The target is translation initiation factor IF-3 from Eubacteriales, possibly a single domain of it: MIIKEQQINEQIRDKEIRLIGEEGEQLGIMSAKDAQNLASSKNLDLVKISPNSNPPVCKIMDYGKYKYEIAKKEKESKKNKKSYL

The starting antibody Fv, numbered sequentially along its heavy (H:) and light (L:) chains, is: VH: DVQLQESGPSLVKPSQTLSLTCSVTGDSDGDFAVSWIRKFPGNRLEYMGYVNSDGTAYYNPSLKSRISITRDTSKNQYYLDLNSVTTEDTATYYCANLNGFYWGQGTLVTVSA VL: DIVLTQSPATLSVTPGNSVSLSCRASQSIGKVLHWYQQKSHESPRLLIKFATELESGIPSRFSGSGSGTDFTLSINSVETEDFGMYFCQQNLELPLTFGGGTKLEIK

Predicted starting complex, target first:
Amino acid sequence: MIIKEQQINEQIRDKEIRLIGEEGEQLGIMSAKDAQNLASSKNLDLVKISPNSNPPVCKIMDYGKYKYEIAKKEKESKKNKKSYL
Amino acid sequence: DVQLQESGPSLVKPSQTLSLTCSVTGDSDGDFAVSWIRKFPGNRLEYMGYVNSDGTAYYNPSLKSRISITRDTSKNQYYLDLNSVTTEDTATYYCANLNGFYWGQGTLVTVSA
Amino acid sequence: DIVLTQSPATLSVTPGNSVSLSCRASQSIGKVLHWYQQKSHESPRLLIKFATELESGIPSRFSGSGSGTDFTLSINSVETEDFGMYFCQQNLELPLTFGGGTKLEIK
């Protein structure tokens, strides 16, 4: 896969996770179901950010906004790299 | 709403296995993770462990050789087995969800010769 | 294990007065600290989650504060129904641990 995709929401198959809140606060160990309910109550996404941790780490965020910001940053990085050539 | 209810014997003899059942209602997708907690005489609470919806369990190291926590998805039931009990295992036993936001009513188990 | 130390062990109060209960963690747990009330012969009832968030259906006279290692449960104008045991619990690291409790009793 050329584009790195993170698992979100129902794509997360792990049954327990460590949750990070929107503001980066630790929310502790809970079931993925309880974490999803918390994210949904805020109209946000549950996003797996550290799949190799035990338990995996997930964060509550606006994933669409996050992906937009990442794509924008990559465009700017490629533009700057070309200007040195 | 999620509700939890413990059931099982109230009296167990030393050296036997304590076996309890937690029945969960209000969880229609079966993804509920269940913890077992006990309260000793004198009000000390001890986290025993949990089992998640795929059957993977965690056990408190203090109990690791004596404890088994399992589930039956078809019945939405969760089981605690504590082997080789002594009078020091006398406690009120609770089931709860993993983060502790929903608790059962608790059941007193006395271990006595 | 993360040790939670609650103080005082017993707190005697006349109804109508206000009290504060302390819970101290042996290491920083951020705000991953929950408060429970337990009356005789009942299961624990969640009061405050994540140190400060009042649980639905809990009277507004209950409030929580703190982060890191020092946490406080406050009850403004204690009512007779508030007497019982209060426990703090951390949910940051396994095994999950509880404080030793504070008994709130009528003076």

All structures and changes in binding described here are predictions, not measurements.

Q: What does H:Leu98Val do to the starting design?

A: The variant is predicted to bind more weakly. In the parent, this CDR-H3 leucine rests against the target's Ile29 and Met30. Valine is shorter and branches nearer the backbone, so it may not reach that hydrophobic surface, though the variant cannot be placed reliably enough to tell.

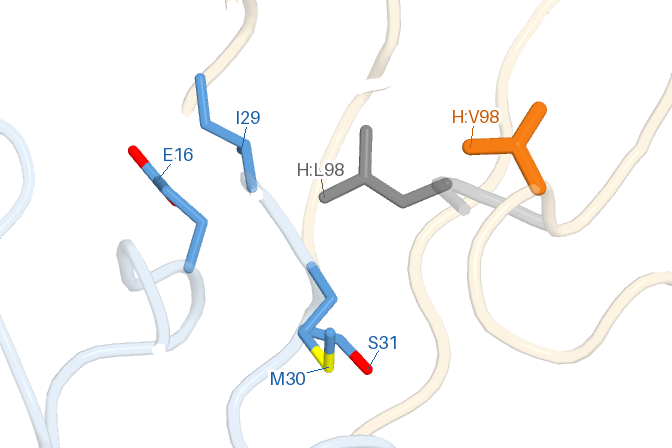
H:Leu98Val is overlaid on the parent's pose, with the old side chain gray, the new one orange, and target Glu16, Ile29, Met30 and Ser31 blue. In every panel, a dashed line is a polar contact in that particular model; the discussion ignores those that don't recur across predictions.

Q: How do H:Gly100Leu and L:Asn91Tyr fare together?

A: The pair underperforms in silico. H:Gly100 in CDR-H3 has no lasting target contact, while L:Asn91 in CDR-L3 hydrogen-bonds to the backbone of target Ile29, both through its own backbone and through its side chain. Both mutations add bulk, but the variant's pose is uncertain and neither can be singled out.

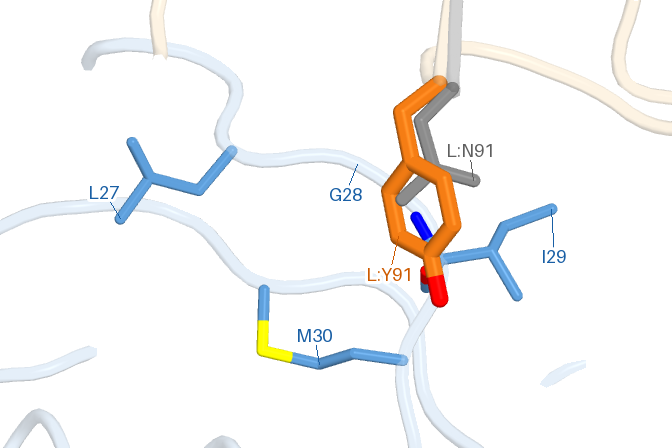
L:Asn91Tyr is overlaid on the parent's pose beside target Leu27, Gly28, Ile29 and Met30.

Q: What about L:Asn91Tyr with H:Ala33Thr and H:Phe101Tyr?

A: This variant outperforms the parent in silico and replaces it. In CDR-H1, where alanine made no stable contact, H:Thr33 touches and hydrogen-bonds to target Glu16. L:Tyr91 keeps only the backbone-to-backbone bond with Ile29, and neighboring L:Leu92 loses its backbone bond to target Arg18. H:Tyr101 in CDR-H3, like the phenylalanine, stays off the target. A hydroxyl donating to a carboxylate is a plausible source of the gain, but the mutations are not separated.

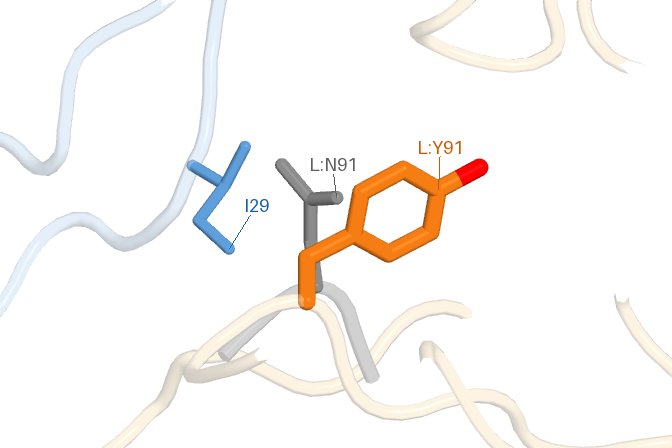
L:Asn91Tyr is shown with target Ile29.

Q: What happens with H:Tyr50Met and L:Leu92Ser?

A: The variant scores far below the parent. H:Tyr50 in CDR-H2 lies against target Glu16, and L:Leu92 against target Gln26. Trading a ring for a flexible chain and a leucine for a small polar residue may weaken both contacts, but no dependable pose emerges to confirm it.

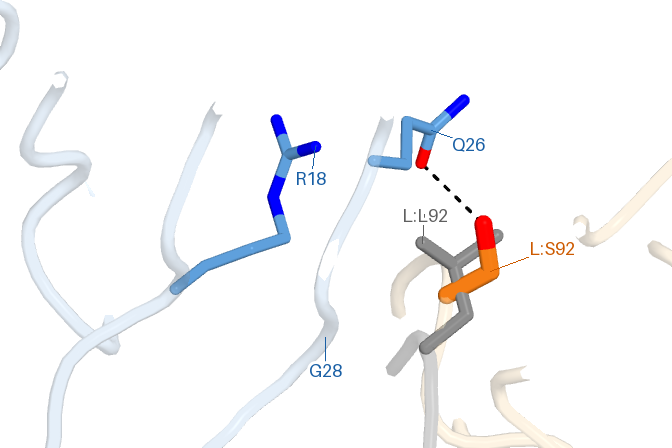
L:Leu92Ser is shown with target Arg18, Gln26 and Gly28.

Q: And L:Leu92Ser alone?

A: The predicted effect is negative. Serine hydrogen-bonds to target Gln26 in place of leucine's close fit against it. An exposed hydrogen bond competes with water, and this one probably does not repay the lost surface contact.

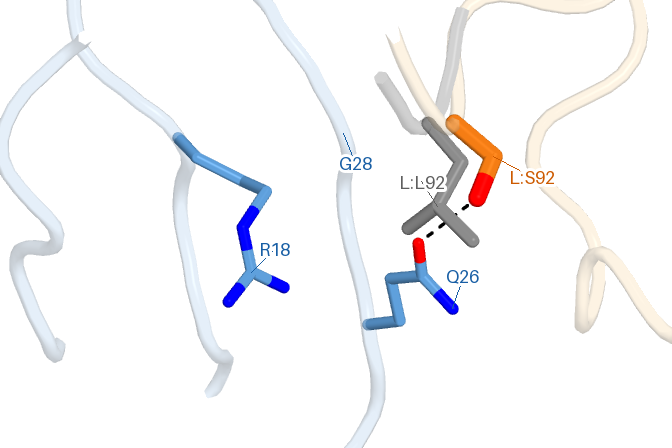
L:Leu92Ser is drawn beside target Arg18, Gln26 and Gly28.

Q: What comes of L:Glu53Thr?

A: The variant is expected to be a stronger binder and becomes the parent. Neither residue at this CDR-L2 position makes a persistent target contact, so contacts do not explain the gain. Removing a negative charge might act indirectly.

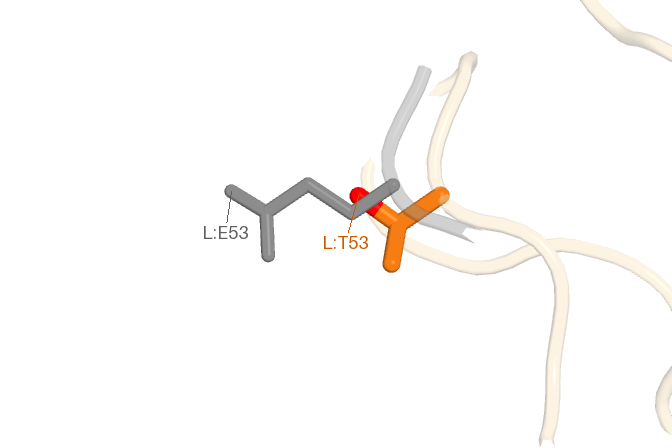
L:Glu53Thr is shown, with no target residue near enough to draw.

Q: How does the combination of H:Val34Ala, H:Thr56Asp and L:Glu93Asp compare?

A: It scores about level with the parent, which is kept. H:Val34 in CDR-H1 and H:Thr56 in CDR-H2 do not engage the target, nor do their replacements. In CDR-L3, L:Asp93 only grazes target Ile29, as the glutamate did.

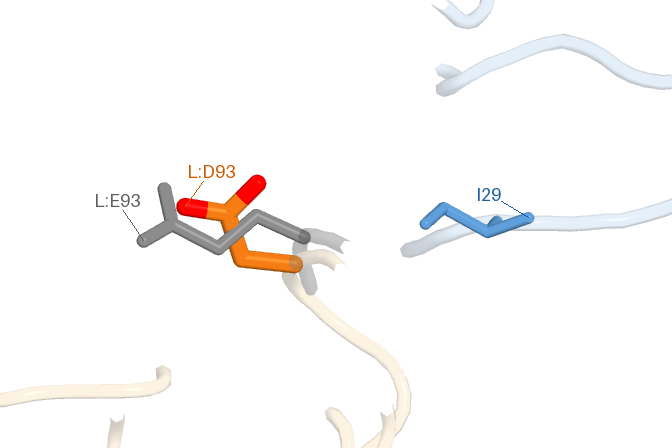
L:Glu93Asp is shown with target Ile29.

Q: What does H:Gly100Leu do by itself?

A: This variant is predicted to bind more tightly and is carried forward. Like the glycine, H:Leu100 has no consistent target contact. Nearby H:Leu98, however, gains contacts with target Glu16 and Ser31, while H:Thr33 keeps its hydrogen bond to Glu16 but no longer nestles against it. Replacing flexible glycine may settle CDR-H3 into a better position. The mutation was part of an unfavorable pair earlier, so its effect may depend on the surrounding sequence.

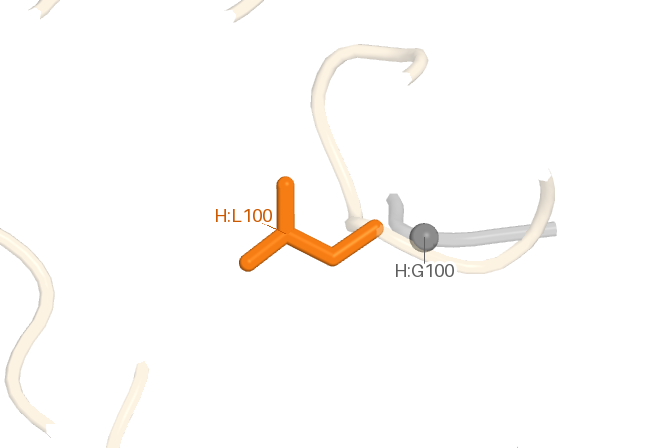
H:Gly100Leu is shown, with no target residue within drawing range.

Q: What is the effect of L:Leu94Gly?

A: The variant is expected to be a much weaker binder. This CDR-L3 leucine lies against target Ile29 and Pro55, both nonpolar. Glycine removes the side chain and frees the backbone, which probably costs a hydrophobic anchor, although the resulting pose is unreliable.

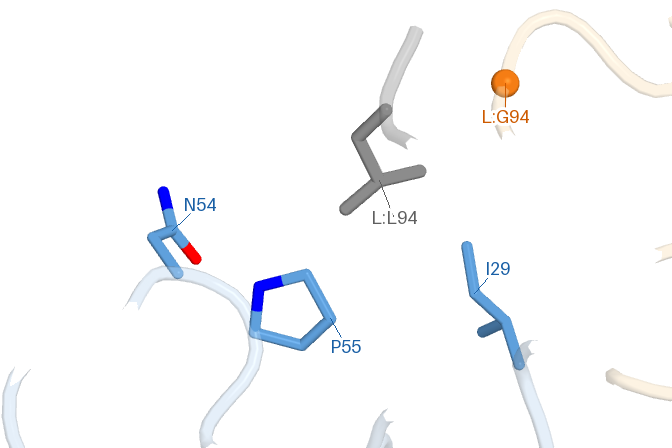
L:Leu94Gly is shown with target Ile29, Asn54 and Pro55.

Q: How do H:Tyr50Asn, L:Leu94Met and L:Leu96Ile fare as a set?

A: They underperform by a wide margin in silico. H:Asn50 only brushes target Glu16, where tyrosine sat snugly, and H:Asn52 loses both its hydrogen bond and its close contact with Glu16. L:Met94 still meets target Ile29 but not Pro55, and L:Ile96 in CDR-L3 loses the leucine's faint touch on Ile29. The tyrosine ring may help organize the residues around Glu16, but any of these losses could contribute.

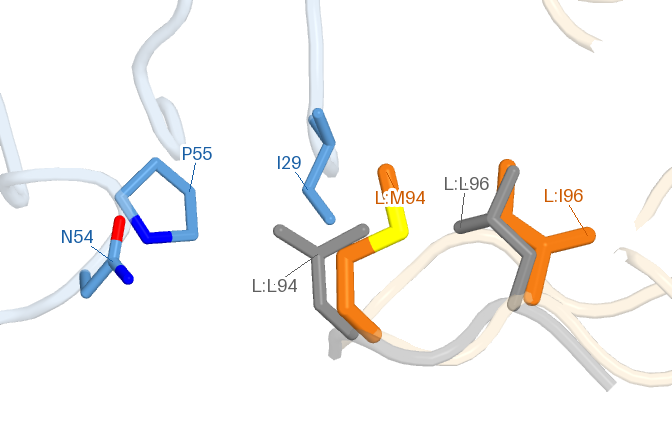
L:Leu94Met and L:Leu96Ile are shown with target Ile29, Asn54 and Pro55.

Q: What about L:Glu93Asp on its own?

A: The predicted effect is neutral, and the parent stays. Both acids have only a glancing contact with target Ile29, so shortening the side chain while keeping its charge apparently matters little.

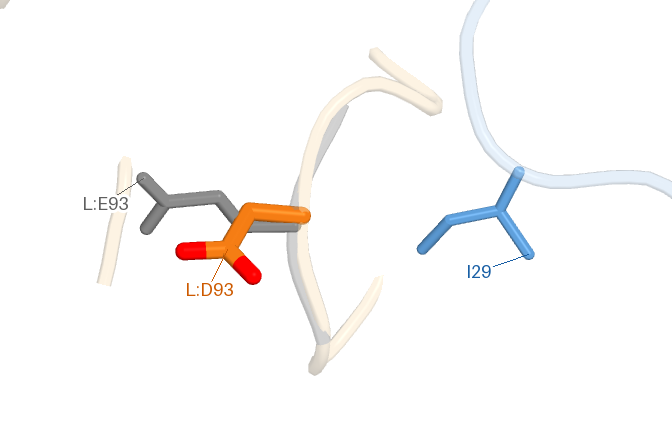
L:Glu93Asp is drawn beside target Ile29.

Q: What does L:Leu92Ser do in the current parent?

A: The variant scores below the parent. L:Leu92 now leans on target Arg18 as well as Gln26. Serine exchanges these contacts for a hydrogen bond to Gln26 and a backbone hydrogen bond to Arg18. Covering those long side chains seems to be worth more here than bonding to them.

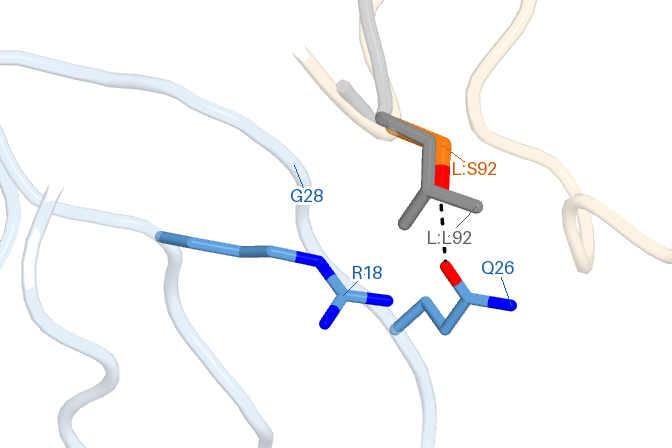
L:Leu92Ser appears with target Arg18, Gln26 and Gly28.

Q: What happens when H:Thr56Asp is paired with L:Val32Thr?

A: The predicted effect is positive, and both mutations join the parent. H:Asp56, like the threonine, stays clear of the target. In CDR-L1, L:Thr32 sits against target Gln26, Leu27 and Gly28 just as valine did, offering a similar shape with a hydroxyl that may suit a partly polar surface. H:Thr56Asp appeared earlier in a neutral variant, but neither mutation is tested alone, and the contacts leave the gain unexplained.

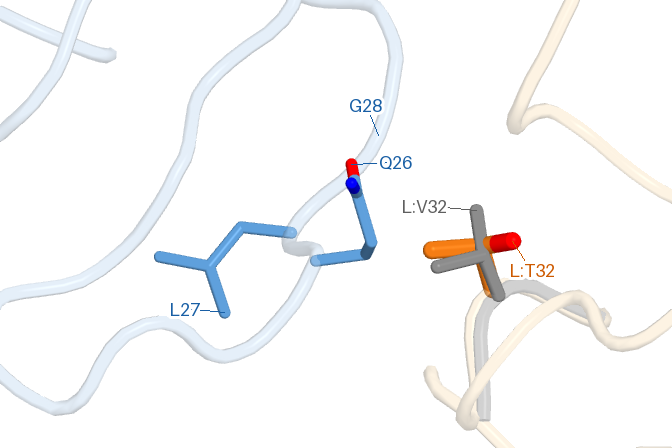
L:Val32Thr is shown with target Gln26, Leu27 and Gly28.

Q: What results from H:Asp54Tyr, L:Tyr91Phe and L:Leu94Asp?

A: The variant is predicted to bind far more weakly, and its placement is uncertain. In the parent, H:Asp54 in CDR-H2 lies against target Lys15, L:Tyr91 covers Gly28 and bonds to the Ile29 backbone, and L:Leu94 meets Ile29 and Pro55. The mutations remove an acid beside a lysine, drop a hydroxyl and put a charge at a nonpolar patch. The last is a likely contributor, given the result with glycine, but it is not isolated.

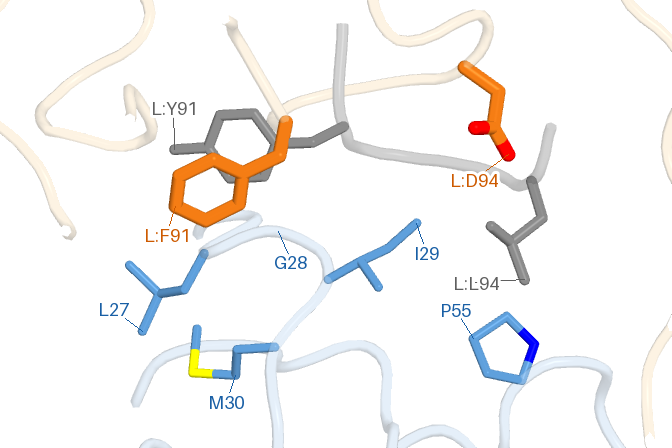
L:Tyr91Phe and L:Leu94Asp are shown with target Leu27, Gly28, Ile29, Met30 and Pro55.

Q: How does L:Phe50Tyr compare?

A: It performs about the same in silico and is not kept. The CDR-L2 ring stays against target Leu27, and the added hydroxyl hydrogen-bonds to the backbone of Gln26. That bond may only offset the cost of taking the hydroxyl out of water.

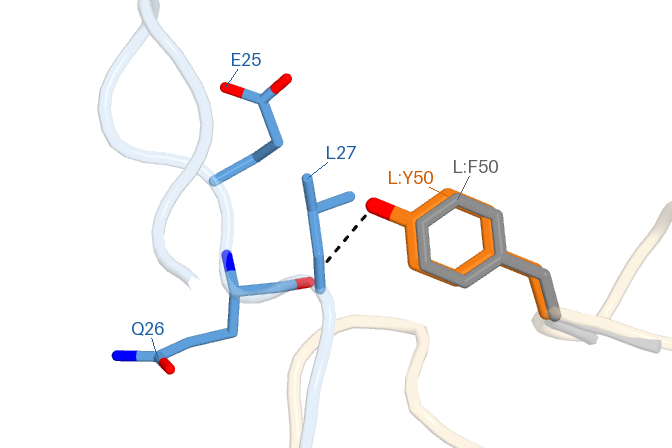
L:Phe50Tyr is shown with target Glu25, Gln26 and Leu27.

Q: What does H:Tyr58Arg do?

A: Predicted binding is essentially unchanged, so the parent stands. The CDR-H2 tyrosine just skims target Asn54, whereas arginine hydrogen-bonds to it. Holding a long, flexible side chain in place may cost as much as the bond supplies.

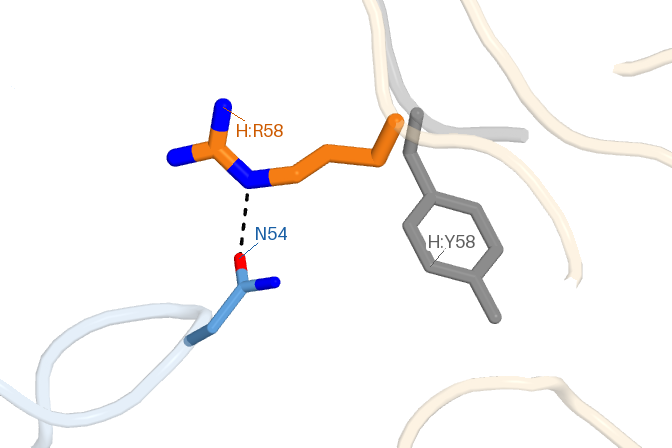
H:Tyr58Arg is shown with target Asn54.

Q: Which design is best overall?

A: The best carries H:Ala33Thr, H:Thr56Asp, H:Gly100Leu, H:Phe101Tyr, L:Val32Thr, L:Glu53Thr and L:Asn91Tyr. It scores far above the starting design, and its interface is modelled with confidence.

Its sequence is: VH: DVQLQESGPSLVKPSQTLSLTCSVTGDSDGDFTVSWIRKFPGNRLEYMGYVNSDGDAYYNPSLKSRISITRDTSKNQYYLDLNSVTTEDTATYYCANLNLYYWGQGTLVTVSA VL: DIVLTQSPATLSVTPGNSVSLSCRASQSIGKTLHWYQQKSHESPRLLIKFATTLESGIPSRFSGSGSGTDFTLSINSVETEDFGMYFCQQYLELPLTFGGGTKLEIK

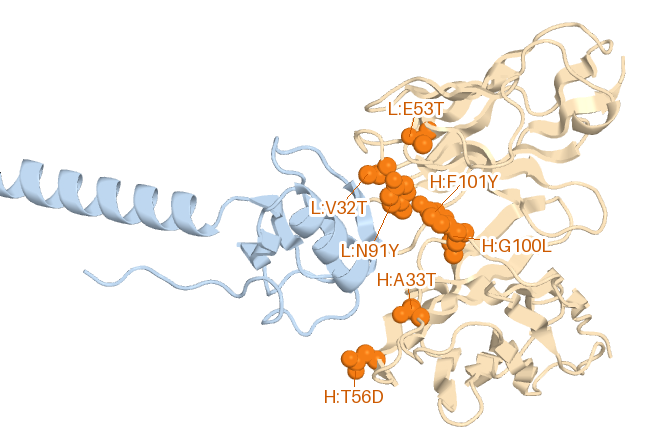
The final complex shows the target in pale blue, the binder in pale orange and the side chains that differ from the start as orange spheres.

Q: What does this target want from a binder?

A: The predictions favor nonpolar cover along the target's Gln26 to Ser31 stretch and the residues beside it. Leucine suits H:98 against Glu16, Met30 and Ser31, L:92 against Arg18 and Gln26, and L:94 against Ile29 and Pro55. Either phenylalanine or tyrosine serves at L:50 against Leu27. Compact L:Thr32 lies along Gln26 to Gly28, while L:Tyr91 covers Gly28 and pairs its backbone with that of Ile29.

Target Glu16 is met by hydrogen-bond donors, H:Thr33 and H:Asn52, and by the ring of H:Tyr50. The target's lysines are met by acids: H:Asp29 forms a salt bridge with Lys33, and H:Asp31 forms one with Lys15, with H:Asp54 alongside. These two salt bridges are present in both the starting and final models but are never tested by mutation. Away from direct contact, the predictions also favor leucine at H:100 and threonine at L:53.

They argue against shrinking the three contact leucines and, less directly, against placing a charge at L:94 or replacing H:Tyr50. An added hydrogen bond is not enough in itself: it brings no predicted gain at L:50 or H:58, and comes with a predicted loss at L:92, where it replaces a close-fitting leucine.